Engineer: An isoleucine flanked by a serine and a glutamate marks the site on our target, a DUF3718 domain-containing protein from Colwelliaceae.

The target sequence is MNNSKLTLTTGALVIASSLFLSSSIQAAGMSSYMENALIDVCKAAKSNNTIRFSYTVKSYRLKTQTVALKVVCNGENISEFAANHGANKTADRLNEALGDVSIEDVALNDSEKLYVNF

The starting nanobody is EVQLVESGGGLVQPGRSLTLSCAASGFELKYFSMGWYRQAPGKQRELVAAIYVRSQYYADSVKGRFTISRDNAKNSIYLQMNSLRPEDTALYYCARLRFGSRANSPSVWGQGTQVTVSS

Backbone model:
Amino acid sequence: MNNSKLTLTTGALVIASSLFLSSSIQAAGMSSYMENALIDVCKAAKSNNTIRFSYTVKSYRLKTQTVALKVVCNGENISEFAANHGANKTADRLNEALGDVSIEDVALNDSEKLYVNF
Amino acid sequence: EVQLVESGGGLVQPGRSLTLSCAASGFELKYFSMGWYRQAPGKQRELVAAIYVRSQYYADSVKGRFTISRDNAKNSIYLQMNSLRPEDTALYYCARLRFGSRANSPSVWGQGTQVTVSS
């Protein structure tokens, strides 16, 4: 008997992983083109290369202030994303673009944020 | 290691002033939203003031009496508290906020410094 035994209880650890899908629900309407563009912008911000960053933003016909206000990279606003990866030059560029906006303007509507994950 | 260390709390009489300090280590605070919270006994923690780049926020209960400021060279923020009232008695915390959230989602907390205002 018994069975007892044993049990192969090895798979218990997988439980929480599927919960992340709920946080991945995107607002309807973002095209694959725009999603890929914003991922490229996030990666350029992380690179700490301000020439690459500016070129990437310009090549997608985006404005740096719009990027700084609205883009969220892997759950962080793009300026914080850059700073958390040691990309201080691009973080400074993004903060300069935010110059005249108030905390209330940047705290507006999460529905106006553009989220990408990669 | 990312840390926030508050100081400057104490016991004061109503109408007097205190300056709280918060020193950050492990990150450059100039790139983040920073705030002061307080928690009175039996109450929920509430945001009192926040600062980002050139913009500042104050709760209505402290507006005109408290001033948040930042010194990037010292990697520190401050809370100047004037015209203190007994209802300002609380444990005051420094926090790093997620950018753009007034509802707040602090990512780093200090341990707090006690402010007691009693006549």
């Amino acid at each position: 008997m018994n069975n007892s035994k044993l049990t192969l209880t090895t798979g218990a650890l997988v439980i929480a992983s599927s919960l992340f899908l709920s946080s991945s629900i995107q607002a309807a309407g973002m095209s694959s083109y725009m999603e890929n563009a914003l991922i490229d912008v996030c990666k350029a911000a992380k690179s700490n290369n301000t020439i690459r960053f500016s070129y990437t933003v310009k090549s997608y016909r985006l404005k740096t202030q719009t990027v700084a206000l609205k883009v969220v990279c892997n759950g962080e606003n793009i300026s914080e994303f850059a700073a958390n990866h040691g990309a201080n030059k691009t973080a400074d560029r993004l903060n300069e673009a935010l110059g005249d906006v108030s905390i209330e303007d940047v705290a507006l509507n999460d529905s106006e944020k553009l989220y990408v994950n990669f | 290691e990312v840390q926030l260390v508050e100081s400057g709390g104490g016991l004061v009489q109503p109408g007097r002033s205190l300056t709280l300090s918060c020193a950050a280590s492990g990150f450059e605070l100039k790139y983040f939203s920073m705030g002061w919270y307080r928690q009175a006994p039996g109450k929920q923690r509430e945001l009192v003031a926040a600062i980002y780049v050139r913009s500042q926020y104050y709760a209505d209960s402290v507006k005109g009496r408290f001033t948040i400021s930042r010194d990037n060279a010292k990697n520190s923020i401050y809370l100047q508290m004037n015209s203190l009232r007994p209802e300002d008695t609380a444990l005051y915390y420094c926090a790093r906020l997620r950018f753009g959230s007034r509802a707040n989602s602090p990512s780093v907390w200090g341990q707090g410094t006690q402010v007691t205002v009693s006549s």

How do they meet?

Analyst: All structures and binding effects here come from computed models of the complex, not measurements. Numbering is sequential along each chain, with no antibody scheme. That isoleucine is target Ile103, which meets the binder's CDR2 loop. CDR1 lies against helical target residues from Glu80 to Asp92, and CDR3 reaches target Asn77, Glu80, Leu98 and Val106.

Engineer: The start is our current lead. What does Lys30Thr/Ile51Ser do?

Analyst: It is predicted to weaken binding. Binder Lys30 has a salt bridge to target Asp92 that threonine cannot form, while Ile51 only grazes target Ile103. The lost charge may matter, but the variant has no reliable pose to confirm it.

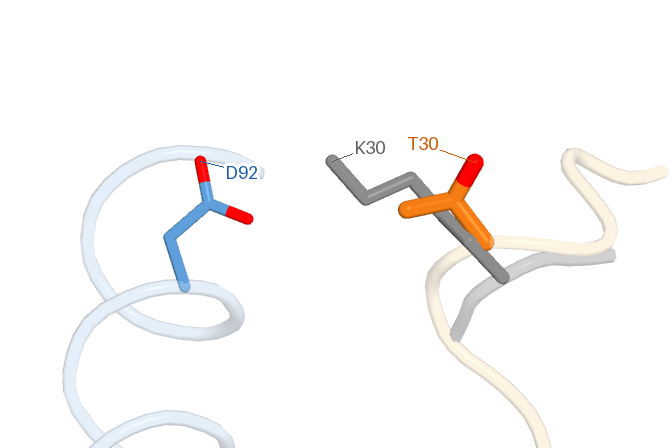
Lys30Thr beside target Asp92, with the old side chain gray, the new one orange and the target blue. Here and below, any dashes link polar atoms that lie close in one sampled model; the description keeps to bonds found in a majority of the models.

Engineer: What about Tyr31Asn/Ser55Met?

Analyst: Predicted binding is about the same, in a different pose. Binder residue 31 leaves target Asp92 and its neighbors for Val72, Asn77 and Lys113. Residue 55 trades hydrogen bonds to the target backbone for packing against Leu98. The new contacts may offset the old.

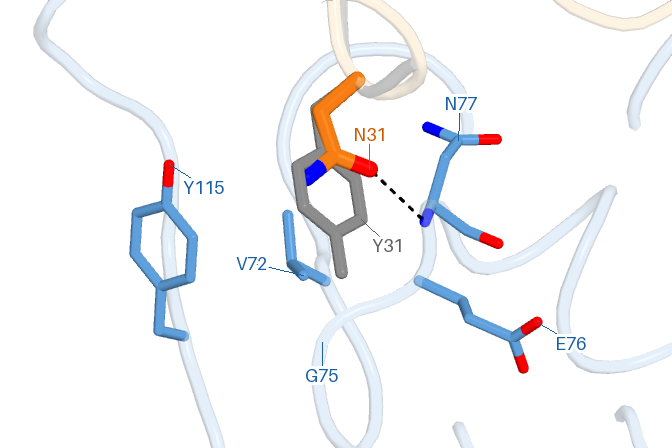
Tyr31Asn near target Val72 and Asn77, with the old binder laid onto the new pose.

Engineer: And Gln56Thr/Arg98Gly?

Analyst: The predicted effect is neutral. Neither position has much target contact before or after. The pose shifts, and binder Phe99 loses target Leu98 and a hydrogen bond to Glu80 but gains Ala107.

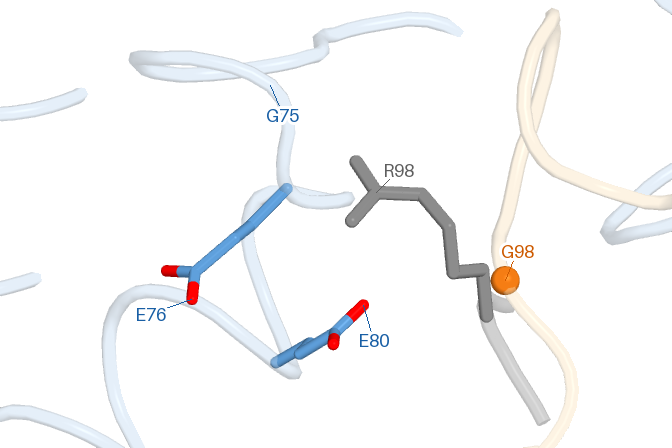
Arg98Gly near target Glu76 and Glu80.

Engineer: How does Glu28Ser/Tyr31Val fare in CDR1?

Analyst: It is expected to be a weaker binder. Binder Glu28 only brushes the target, but Tyr31 rests on target Ala83, Asn88 and Ala91 and hydrogen-bonds to Asp92. Valine lacks that reach and hydroxyl, a plausible cause, though the new pose is uncertain.

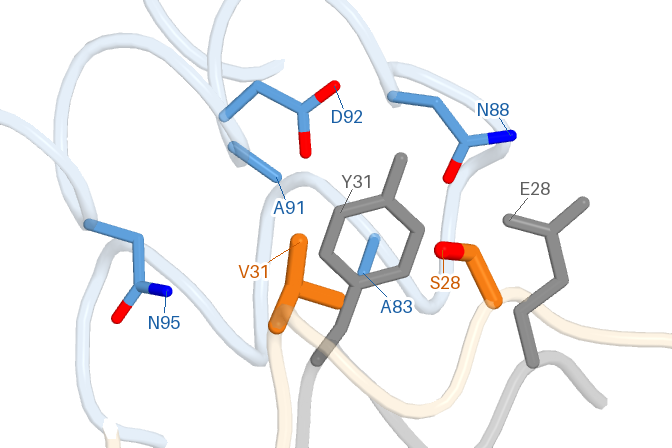
Glu28Ser/Tyr31Val near target Asn88, Ala91 and Asp92.

Engineer: What happens with Ser33Ile/Tyr52Leu?

Analyst: It is predicted to boost binding greatly and becomes the current lead. Binder residue 33 goes from skimming target Glu80 to packing against Ala107. Leu52 gives up tyrosine's hydrogen bond to target Asn95 and contact with Leu98, but keeps Ile103. The backbone of binder Lys30 now bonds to Asn95, and Tyr57 settles onto Ile103. Aliphatic side chains seem to suit this nonpolar patch, though neither edit is isolated.

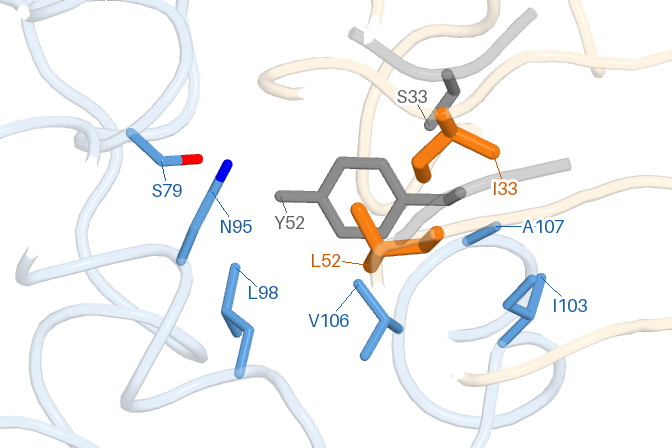
Ser33Ile/Tyr52Leu among target Asn95, Ile103 and Ala107.

Engineer: From there, what does Ala50Trp/Ser55Trp do?

Analyst: The predicted effect is strongly negative. Both small CDR2 residues sit against target Ile103, and Ser55 hydrogen-bonds to the backbone of target Val101. No dependable pose emerges with the tryptophans, which may be too bulky here.

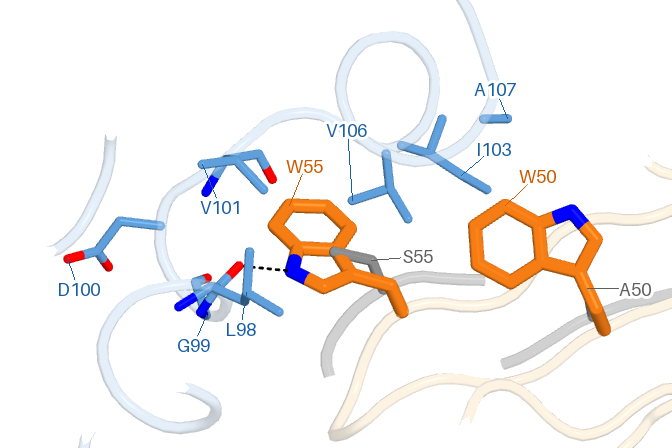
Ala50Trp/Ser55Trp near target Val101 and Ile103.

Engineer: And Phe32Val/Ala50Pro?

Analyst: It is predicted to diminish binding sharply, leaving the pose unresolved. In the current lead, Phe32 covers target Glu80 and Ala83, and Ala50 meets Ile103. Valine offers less surface, and proline may distort the binder's strand.

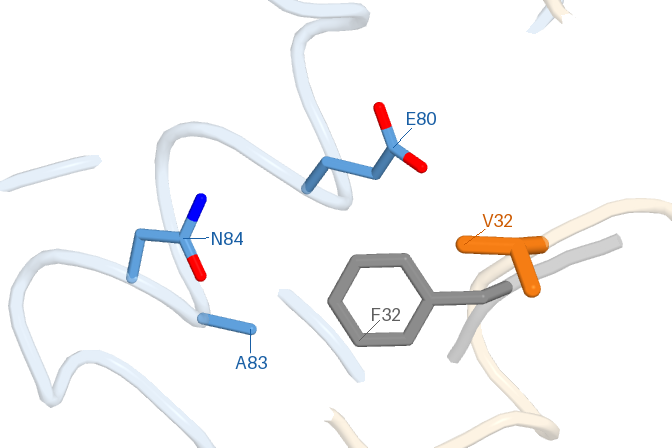
Phe32Val beside target Glu80, Ala83 and Asn84.

Engineer: What about Gly100Pro/Arg102Lys in CDR3?

Analyst: Predicted binding holds level. Proline cannot donate a backbone hydrogen bond, and binder Gly100's bond to target Val106 gives way to packing against Val72, Lys113 and Tyr115, perhaps an even trade. Binder residue 102 stays peripheral.

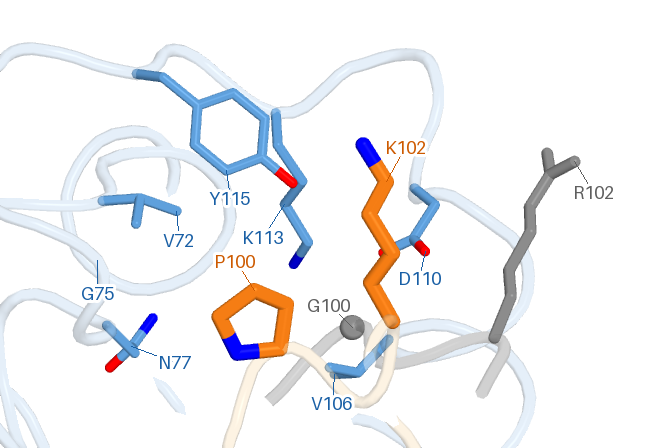
Gly100Pro/Arg102Lys near target Val72, Val106, Asp110 and Tyr115.

Engineer: How about Gln56Arg/Arg98Lys?

Analyst: No real change in binding is predicted. Before and after, binder residue 56 just brushes target Ile103, as residue 98 does Glu80 and Ala107.

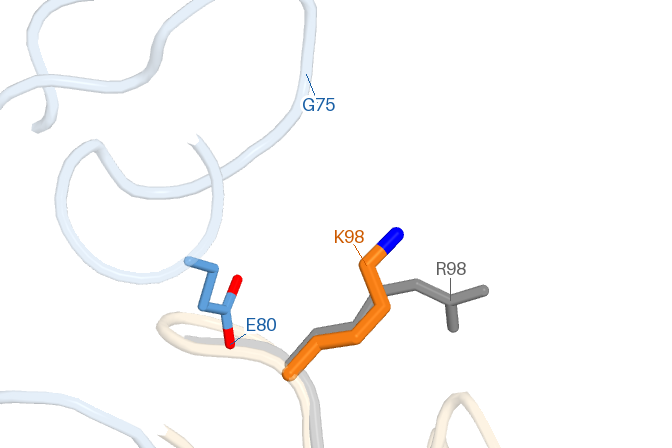
Arg98Lys near target Gly75 and Glu80.

Engineer: What comes of the Phe32Tyr/Val53Thr trial?

Analyst: It is predicted to weaken binding. Binder Tyr32 keeps its packing and adds a hydrogen bond to target Asn84, while the more polar Thr53 keeps target Asn95 but loses Gly99. An added hydrogen bond may not repay the cost of taking polar groups out of water.

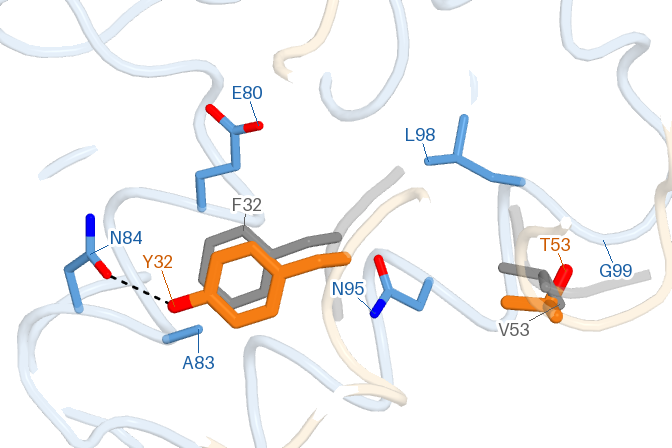
Phe32Tyr/Val53Thr near target Asn84, Asn95 and Gly99.

Engineer: And Ile51Arg/Ser55Ala?

Analyst: The predicted effect is negative. Binder residue 51 remains marginal, while Ala55 lacks the hydroxyl that bonds to target Val101. Binder Lys30 and Tyr31 also lose their polar links to target Asp92, so the cost may be spread across the interface.

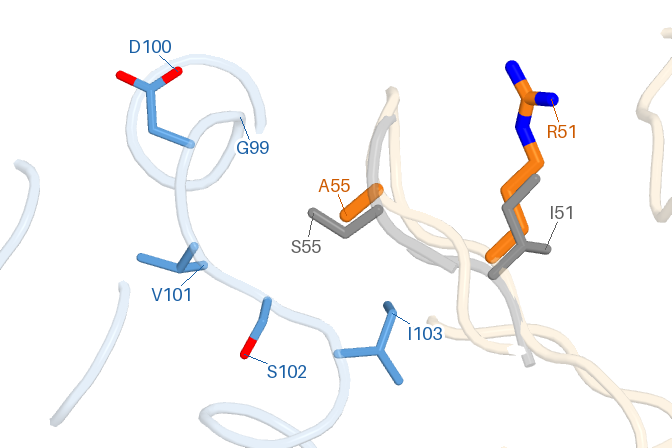
Ile51Arg/Ser55Ala near target Val101 and Ile103.

Engineer: What does Phe32Thr/Gln56Val do?

Analyst: It is expected to bind about equally well. Binder Thr32 keeps target Glu80 but loses Ala83, and residue 56 still hardly reaches Ile103. The ring at 32 appears dispensable here.

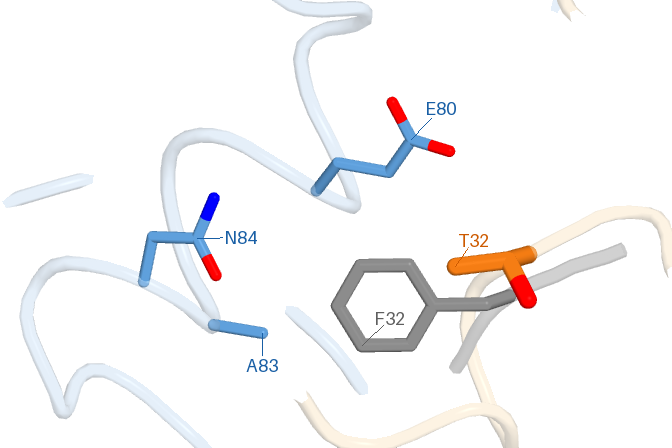
Phe32Thr beside target Glu80 and Ala83.

Engineer: How does Ser55Trp/Tyr57Met fare?

Analyst: It is expected to be a much weaker binder, with no trustworthy pose. The edits remove a hydroxyl bonded to target Val101 and a ring lying on Ile103 and Glu104. Both trials with Trp55 fare badly, suggesting crowding, but each includes another edit.

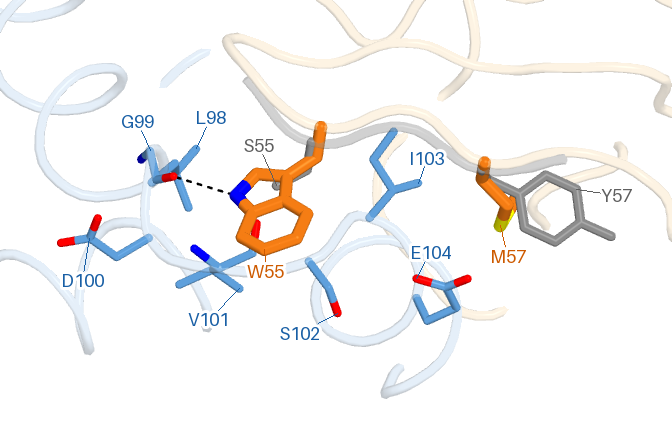
Ser55Trp/Tyr57Met near target Val101, Ile103 and Glu104.

Engineer: What about Ile33Leu/Phe99Arg?

Analyst: It is predicted to strengthen binding and becomes the current lead. Binder Leu33 reaches target Ile103 as well as Ala107. Arg99 gives up the nonpolar target residues Leu98 and Val106 but hydrogen-bonds to Asn77 and Ser79, which suit its polar tip. Either edit could supply the gain.

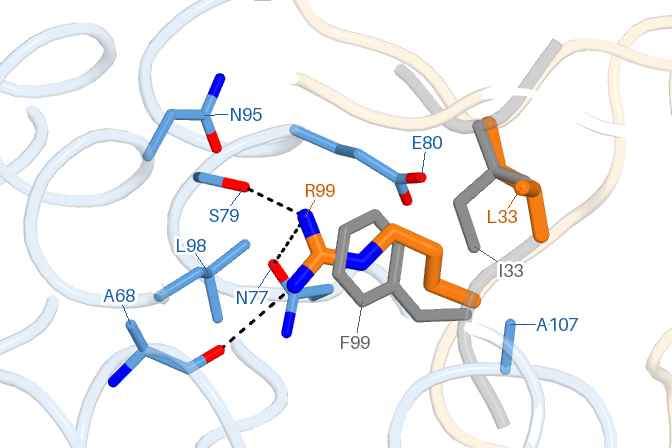
Ile33Leu/Phe99Arg among target Asn77, Ser79, Leu98 and Ala107.

Engineer: And Phe32Asn/Gly100Val on that design?

Analyst: The predicted effect is neutral, with a shifted pose. Binder residue 32 loses its packing against target Glu80, Ala83 and Asn84. Val100 replaces glycine's faint contacts with packing against target Val72 and Asn77 and a backbone hydrogen bond to Tyr115, possibly compensating.

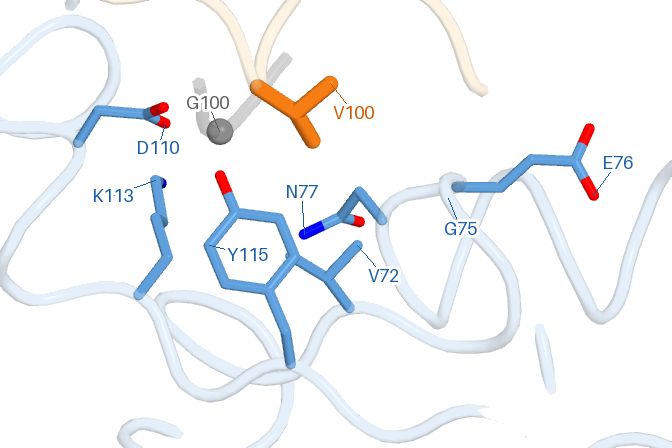
Gly100Val near target Val72, Asn77 and Tyr115.

Engineer: What happens with Arg99Phe/Ser101Trp?

Analyst: The predicted effect is positive, making this the current lead. Binder Phe99 trades arginine's hydrogen bonds for renewed contact with target Leu98 and Val106. Where Ser101 scarcely meets the target, Trp101 covers Ile103, Val106 and Ala107 and hydrogen-bonds to Ile103's backbone. Its broad ring and NH plausibly suit that surface, though the two edits share the credit.

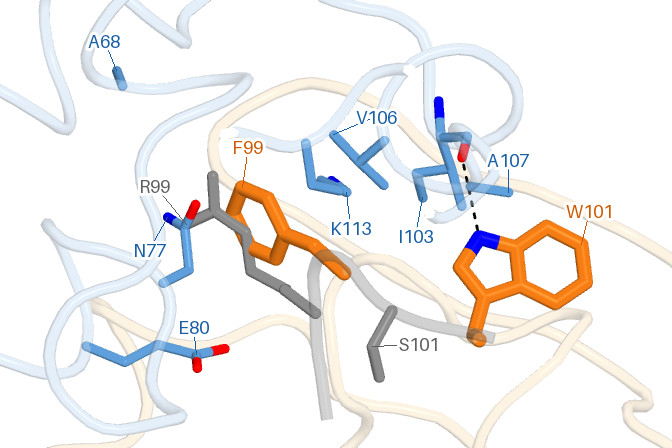
Arg99Phe/Ser101Trp among target Asn77, Ile103, Val106 and Ala107.

Engineer: How about Phe32Leu/Tyr57Thr?

Analyst: It is predicted to weaken binding greatly, and no pose is convincing. The binder loses one ring against target Glu80, Ala83 and Asn84, and another against Ile103 and Glu104. Since other trials tolerate smaller residues at 32, losing Tyr57 is the likelier cause.

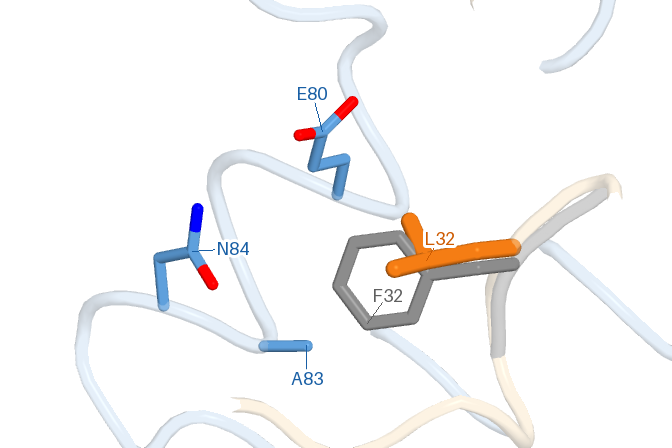
Phe32Leu beside target Glu80, Ala83 and Asn84.

Engineer: Which design ranks highest overall?

Analyst: The one carrying Ser33Leu/Tyr52Leu/Ser101Trp relative to the start. It is expected to be a much stronger binder, with moderate confidence in its modelled interface.

Its sequence is EVQLVESGGGLVQPGRSLTLSCAASGFELKYFLMGWYRQAPGKQRELVAAILVRSQYYADSVKGRFTISRDNAKNSIYLQMNSLRPEDTALYYCARLRFGWRANSPSVWGQGTQVTVSS

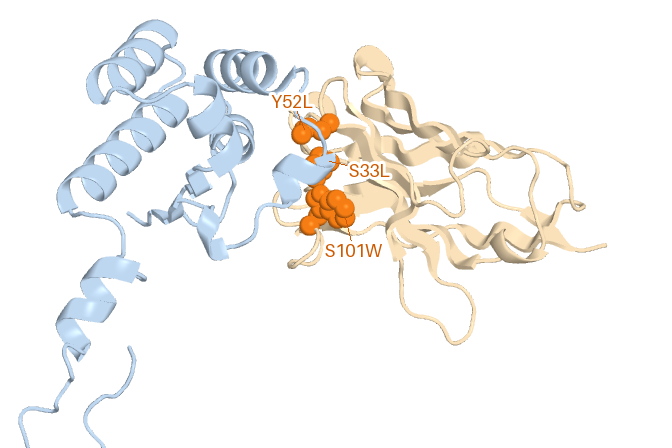
The final complex, with the target pale blue, the binder pale orange and side chains that differ from the start as orange spheres.

Engineer: So what does this target want from a binder?

Analyst: The predictions favor nonpolar cover over target Ile103, Val106 and Ala107, supplied by binder leucines at 33 and 52, a small Ala50, and aromatic Tyr57, Phe99 and Trp101. Arginine is also accommodated at 99, with different partners.

Around that patch, they favor keeping binder Lys30 and Tyr31 on target Asp92, Arg54 paired with Asp100, Val53 against Asn95 and Gly99, and Ser55's hydroxyl on Val101's backbone. Binder positions 56, 98, 100 and 102 look tolerant, while 32 gives mixed results.

They disfavor tryptophan or proline at 50, tryptophan at 55, replacing Ile51 or Tyr57, and losing the Asp92 contacts without compensation. Because every trial pairs two edits, each of these preferences remains an inference.